Mutations in a nanobody designed against ClpS

Target, ATP-dependent Clp protease adapter protein ClpS: MPDSHGTNSGTDSGLKTDYEQKVETPRMYRVLLHNDHYTTMDFVVEVLMKIFHMPAAQATQVMLDVHKKGMGICGVYSLDIAATKVSQVHEMAQNRQFPLKCSYEEA

Starting nanobody, numbered sequentially along the chain: DVQLVESGGGLVQPGGSLRLSCAASESIFGKGIMAWYRQGPGEQRELVAVILSDGDAFYADSVKGRFTISRDNAKNMVYLLMSNLRPEDTAVYYCNRLFGEPWGQGTQVTVSS

Computed backbone of the complex, before any changes:
Amino acid sequence: MPDSHGTNSGTDSGLKTDYEQKVETPRMYRVLLHNDHYTTMDFVVEVLMKIFHMPAAQATQVMLDVHKKGMGICGVYSLDIAATKVSQVHEMAQNRQFPLKCSYEEA
Amino acid sequence: DVQLVESGGGLVQPGGSLRLSCAASESIFGKGIMAWYRQGPGEQRELVAVILSDGDAFYADSVKGRFTISRDNAKNMVYLLMSNLRPEDTAVYYCNRLFGEPWGQGTQVTVSS
């Protein structure tokens, strides 16, 4: 097939290869939890274990950072994953009526 | 005032089962995260299992599939059902809040033929 316009079964390997060759390391985002006066320490640990899949010891340390330093780092992810994690935290917090805030920033 | 009482340990053969119990005071138990730890001879205390306020449980890799943690919030009790026990499970077992002190006396589990 000489004509690239009619490129094969709609999945031209050459075009996909060229597209993929331009892939750069995606920008990464740090996800943060912020301290407040109402969210319990236990709930923060539950969030870190359920949503961020932290082992209990790590979750406890990050919770202590949130309590003592005002914020804690939950992980570093691509933009889509970071945004999903923030949404999951807010949903879990809202269901338990906690005002816990989660955000992301470029790492 | 007794704050944590572990019980149910004993001598058991490899492959056997034991069920540990933990009675905790209301001030320790609350609706908090509870856990079982163990300390083998000459070793540091290590986390074995964690149970969240809603009953979701998490386990160390070394015991996953063999141990089951559970809780009875009405009675302030935490349990550890240990199955298919191995010699390396020999330790003093402790319960507590995930990040709590003080510690109870623990209960000895010995797995030996």

All structures and binding outcomes here were predicted by computer, and none was measured.

Step 1. With p.Leu98Ile, predicted binding suffered badly. In the starting design, Leu98 of the binder's CDR3 rested against target Ala56, whereas the variant could not be placed on the target with confidence. Isoleucine is as large and hydrophobic as leucine but branches nearer the backbone, so shape probably mattered here. The starting design remained the current lead.

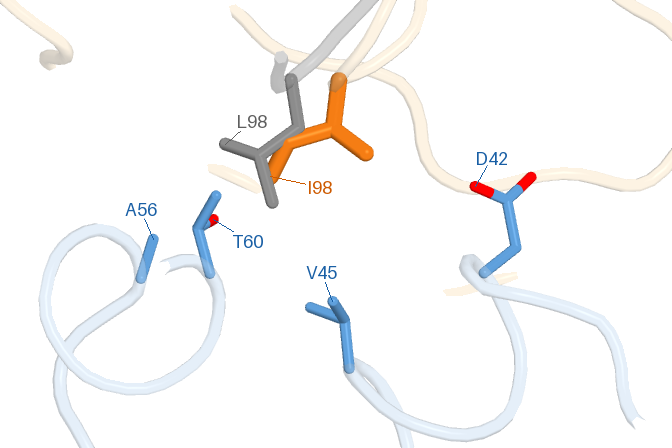
The p.Leu98Ile site, with the old side chain gray, the new one orange, and target Asp42, Val45, Ala56 and Thr60 blue. Dashes in these pictures mark polar contacts in a single prediction; some don't hold up in repeat predictions, and the text doesn't count them.

Step 2. In the p.Asp56Tyr variant, modelled recognition of the target was far poorer than in the current lead. Binder Asp56, in CDR2, had formed a salt bridge with target Lys50, and no reliable complex emerged with tyrosine. Trading a complementary charge for a bulky neutral ring was the likely cost.

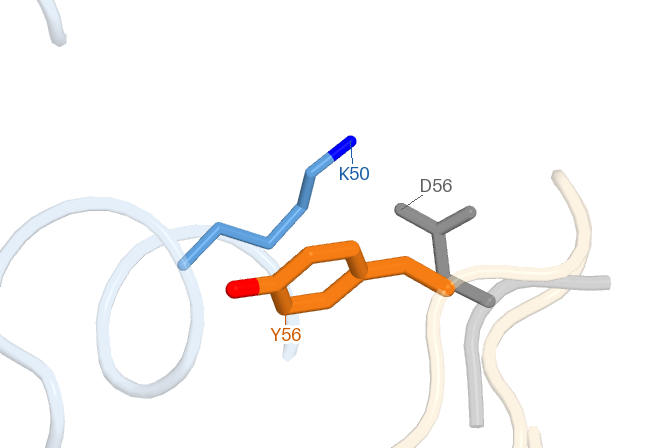
Binder p.Asp56Tyr beside target Lys50.

Step 3. The p.Lys31Gly/p.Leu98Pro variant showed much poorer predicted binding. Binder Lys31, in CDR1, had no consistent target contact, while Leu98 had met target Ala56. The variant's placement was uncertain. Proline may have distorted CDR3, or glycine loosened CDR1, but their effects could not be separated.

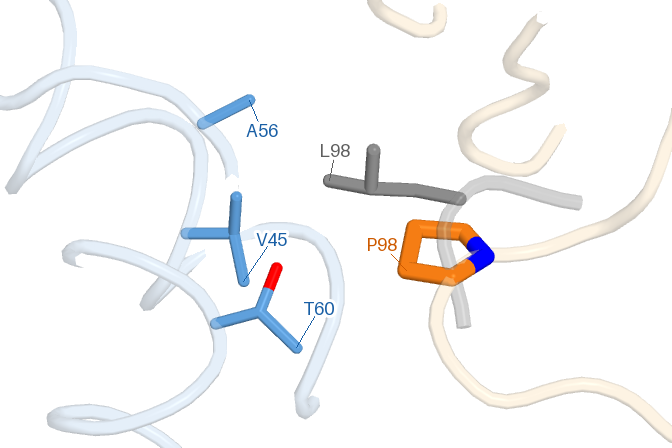
Binder p.Leu98Pro with target Val45, Ala56 and Thr60.

Step 4. Given p.Gly32Asp, the variant was expected to fall far short of the current lead in binding. Gly32, in the binder's CDR1, had only grazed target Asp42, and the variant found no convincing fit. Setting another carboxylate beside that acidic residue plausibly caused repulsion.

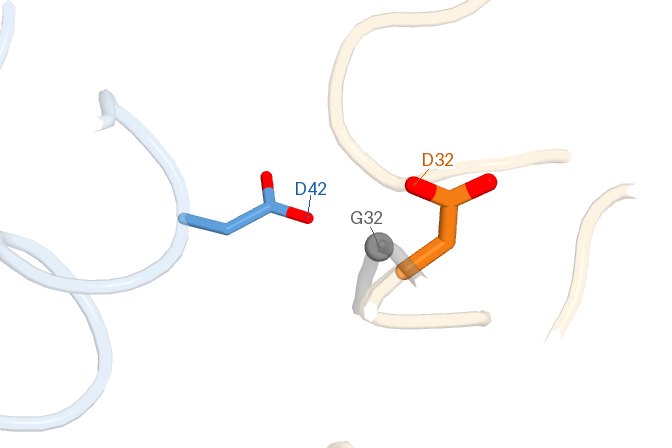
Binder p.Gly32Asp beside target Asp42.

Step 5. The p.Leu52Met/p.Leu98Phe variant was predicted to engage the target less strongly than the current lead did. Binder Leu52, in CDR2, had lain against target Glu46 and Lys50, and binder Leu98 against target Ala56. Although both replacements were hydrophobic, no dependable arrangement emerged. The flexible methionine, the larger ring or both may have fitted poorly.

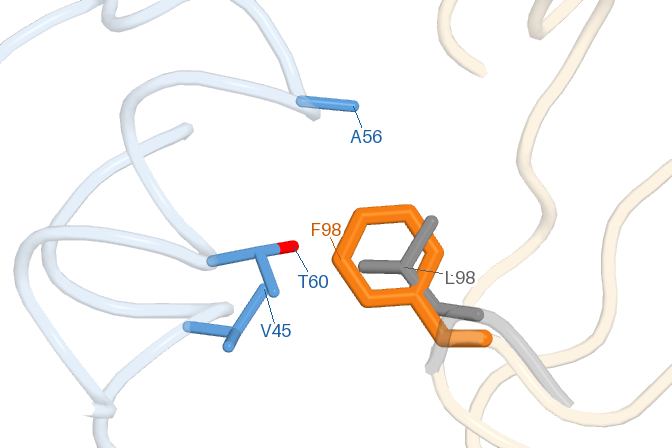
Binder p.Leu98Phe with target Val45, Ala56 and Thr60.

Step 6. I judged p.Leu52Val a heavy loss for predicted binding. Binder Leu52 had packed against target Glu46 and Lys50, charged residues that also have nonpolar carbon stems. With valine the complex was poorly defined, perhaps because the shorter side chain could not reach those stems.

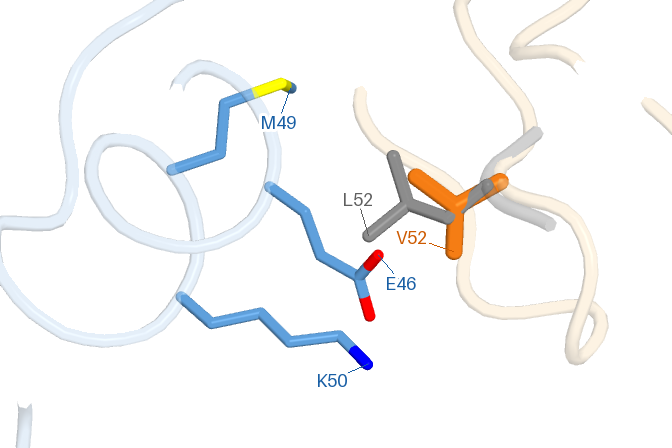
Binder p.Leu52Val with target Glu46, Met49 and Lys50.

Step 7. With p.Gly32Arg, predicted binding improved. Where glycine had merely brushed target Asp42, arginine packed against it, and neighbouring binder Ile33 gained a backbone hydrogen bond to the same residue. Together with step 4, this suggested that positive charge suited this acidic spot. The variant became the current lead.

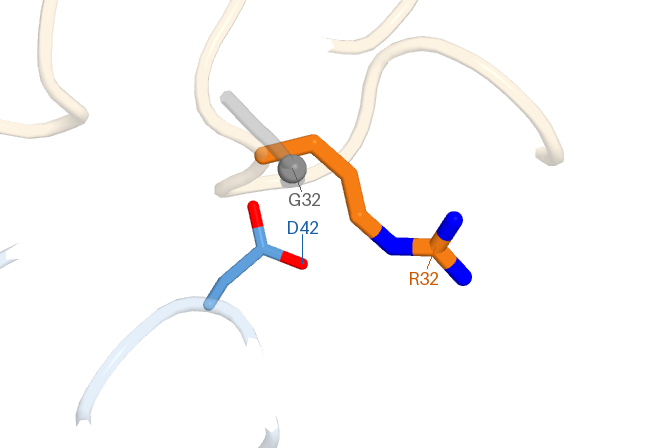
Binder p.Gly32Arg beside target Asp42.

Step 8. In the p.Arg32Leu/p.Ile33Trp variant, computed recognition was far poorer than in the current lead. Both binder residues had touched target Asp42, with Ile33 supplying the backbone hydrogen bond and also lying against target Val45 and Glu46. The variant had no trustworthy placement. Lost charge, crowding by tryptophan or both could have been responsible.

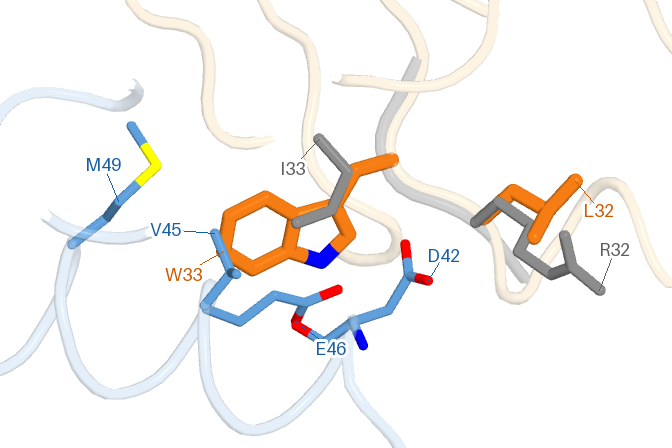
The p.Arg32Leu/p.Ile33Trp variant overlaid on the earlier design's pose, with target Asp42, Val45, Glu46 and Met49.

Step 9. The p.Phe58Met variant showed much poorer binding in the prediction. Phe58, in the binder's CDR2, had leaned on target Met49, and with methionine the binding arrangement became uncertain. A flat, rigid ring probably offered a packing surface that a flexible chain could not.

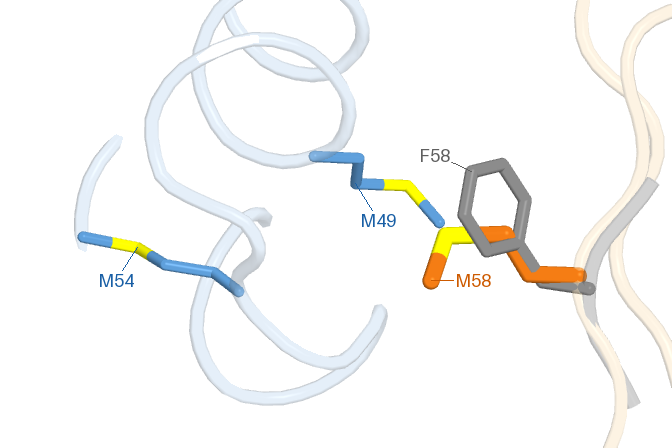
Binder p.Phe58Met with target Met49 and Met54.

Step 10. Given p.Ser53Lys, binding was expected to fall well below that of the current lead, a large loss. Binder Ser53, in CDR2, had hydrogen bonded to target Glu46 through both backbone and side chain. Lysine offered a complementary charge yet gave no credible complex, so the close geometry of a small hydroxyl seemed to matter more.

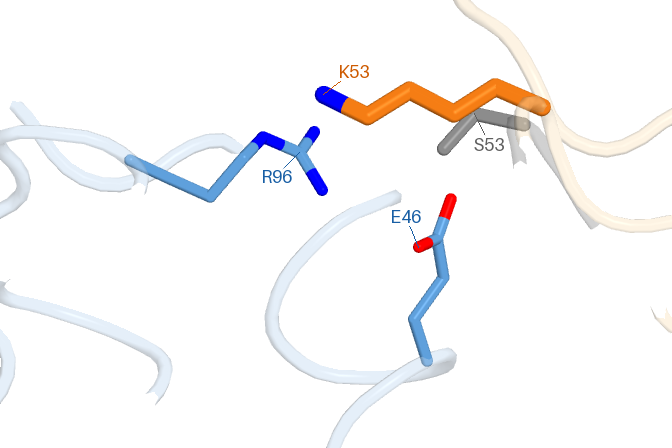
The p.Ser53Lys variant overlaid on the earlier design's pose, with target Glu46 and Arg96.

Step 11. The p.Phe58Val/p.Leu98Phe variant was modelled as engaging the target far less strongly than the current lead did. Binder Val58 still met target Met49. Binder Phe98 packed against target Val45 and Ala56, where the lead's leucine only skimmed these and Thr60. The contacts did not explain the loss, though step 9 made the missing ring at binder position 58 a suspect.

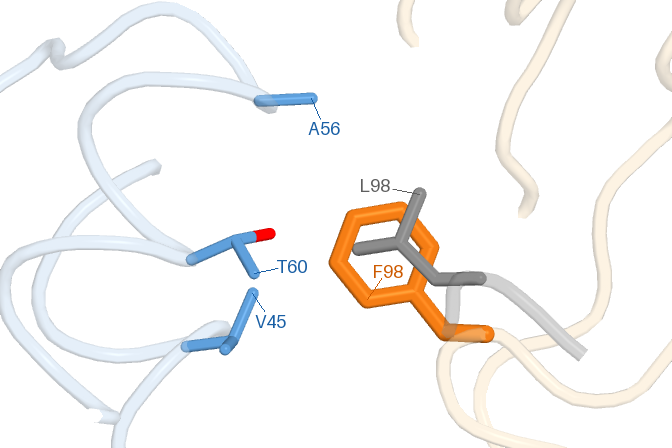
Binder p.Leu98Phe near target Val45, Ala56 and Thr60.

Step 12. I counted p.Leu52Ala/p.Leu98Pro a large setback for predicted binding. Binder Leu52 had covered target Glu46 and Lys50, while binder Leu98 had lightly touched target Val45, Ala56 and Thr60. The variant could not be positioned reliably. Lost packing in CDR2 and a constrained CDR3 backbone were both plausible causes.

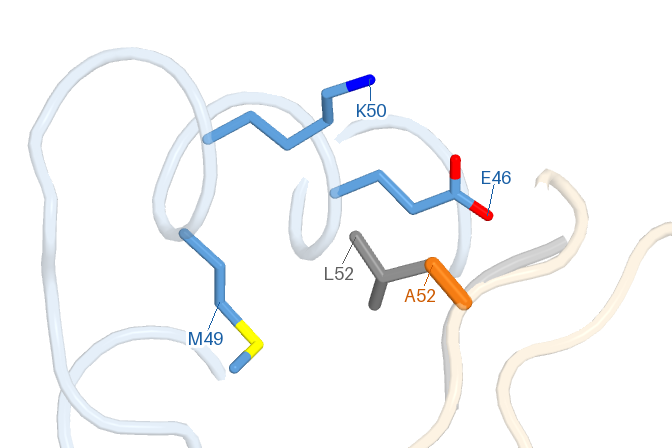
Binder p.Leu52Ala overlaid on the earlier design's pose, with target Glu46, Met49 and Lys50.

Step 13. With p.Leu98Val, computed binding suffered severely. Binder Leu98 had made only glancing contact with target Val45, Ala56 and Thr60, yet valine left no well-defined complex. Those contacts hardly accounted for so large an effect. As with isoleucine, branching next to the backbone may have disfavored the loop's shape.

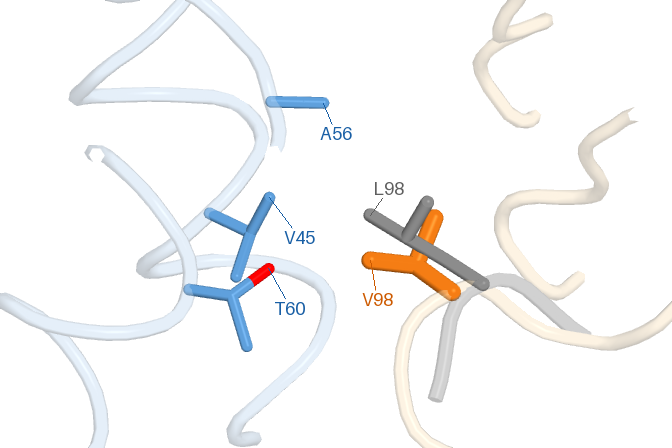
Binder p.Leu98Val with target Val45, Ala56 and Thr60.

Step 14. In the p.Phe99Pro variant, predicted recognition was much poorer than in the current lead. Phe99, in the lead's CDR3, had nestled among target Met41, Asp42, Val45, Thr60 and Met63. Proline gave no convincing fit, probably because it filled little of this largely nonpolar patch and restricted the backbone.

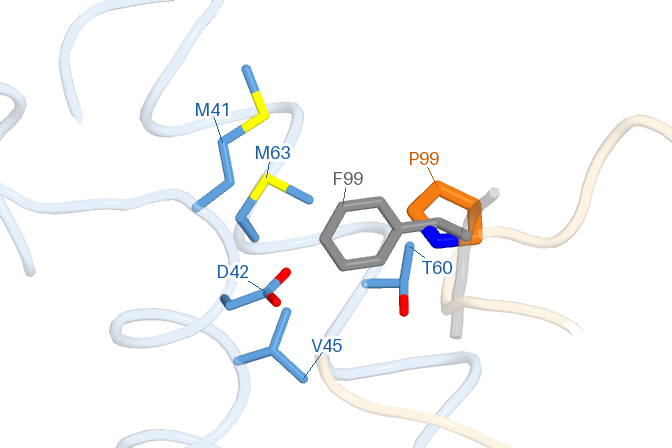
Binder p.Phe99Pro with target Met41, Asp42, Val45, Thr60 and Met63.

Step 15. The p.Gly30Ser/p.Glu101Gly variant showed better predicted binding. Neither binder position, 30 in CDR1 or 101 in CDR3, held a steady target contact before or after. Binder Asp54 came close to the like-charged target Glu46, which would ordinarily be unfavorable. The contacts thus left the gain unexplained, and neither mutation could be credited alone. Both joined Arg32 in the current lead.

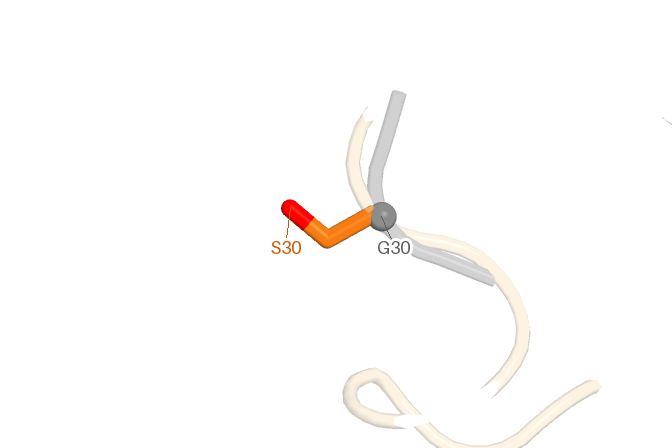
Binder p.Gly30Ser, with no target residue near enough to be drawn.

Step 16. Given p.Ile33Tyr, the variant was expected to bind far less well than the current lead. Binder Ile33 had sat against target Asp42, Val45 and Glu46, with its backbone hydrogen bonded to Asp42. Tyrosine left the placement in doubt. Like the tryptophan in step 8, it may have been too bulky so near the target helix.

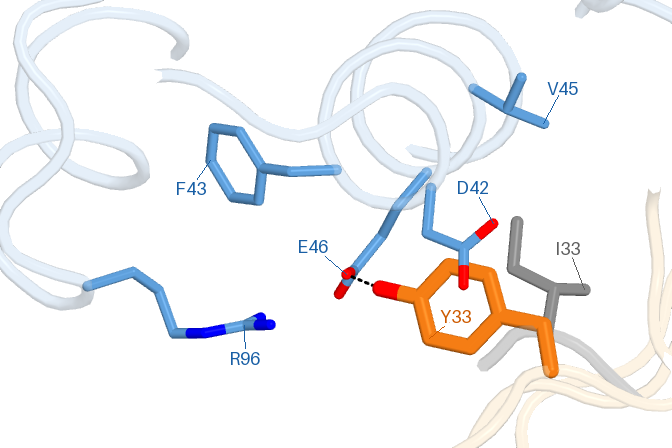
Binder p.Ile33Tyr with target Asp42, Phe43, Val45, Glu46 and Arg96.

Step 17. The p.Phe99Ile variant was predicted to engage the target more strongly than the current lead did. Binder Ile99 kept the packing against target Met41, Asp42, Val45 and Met63 but gave up Thr60. The close approach of binder Asp54 to target Glu46 also disappeared. A more compact hydrophobic fit, eased repulsion or both may have helped, and the mutation was kept.

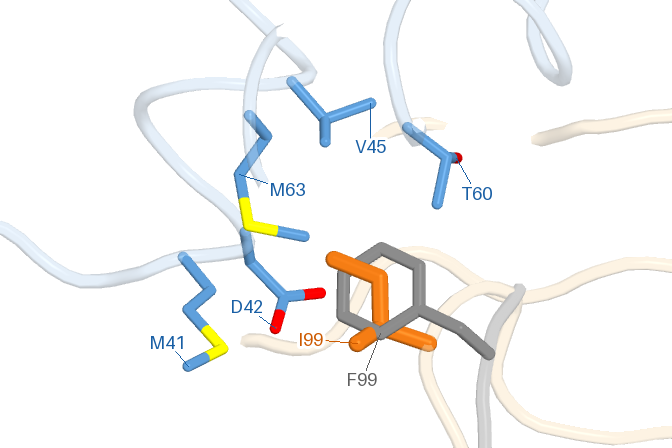
Binder p.Phe99Ile with target Met41, Asp42, Val45, Thr60 and Met63.

The best design overall carried p.Gly30Ser/p.Gly32Arg/p.Phe99Ile/p.Glu101Gly and was predicted to bind far better than the starting nanobody. In its confidently modelled interface, binder Arg32 also formed a salt bridge with target Asp42.

Final sequence: DVQLVESGGGLVQPGGSLRLSCAASESIFSKRIMAWYRQGPGEQRELVAVILSDGDAFYADSVKGRFTISRDNAKNMVYLLMSNLRPEDTAVYYCNRLIGGPWGQGTQVTVSS

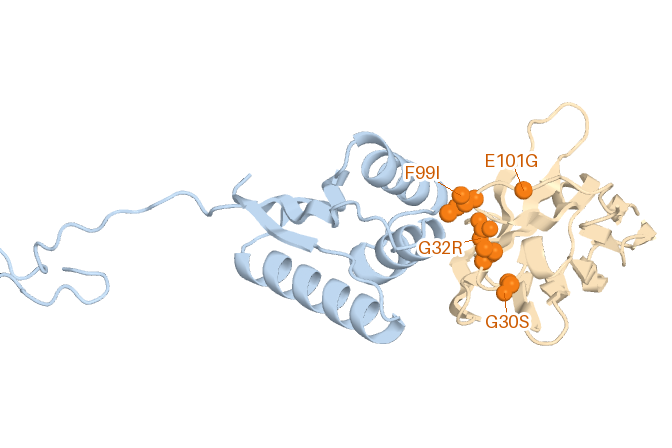
The whole final complex, with the target pale blue, the binder pale orange and side chains that differ from the start as orange spheres.

The predictions favored a binder that matched the charges along the target's helical face: Arg32 opposite target Asp42, and Asp54 and Asp56 opposite target Lys50, although Asp54 was never varied. At target Glu46 they preferred the small, hydrogen-bonding binder Ser53 to lysine. For packing, they favored binder Ile33 against target Asp42, Val45 and Glu46, binder Leu52 across target Glu46 and Lys50, and the ring of binder Phe58 on target Met49. In CDR3, they favored Leu98 beside target Ala56 and the compact Ile99 among target Met41, Val45 and Met63. Binder Ser30 and Gly101 were favored as a pair, without steady target contact.

In the binder, the predictions disfavored an acid at position 32, large aromatics at 33, shorter side chains at 52, loss of the charge at 56 or the ring at 58, branching next to the backbone at 98, and proline at 99.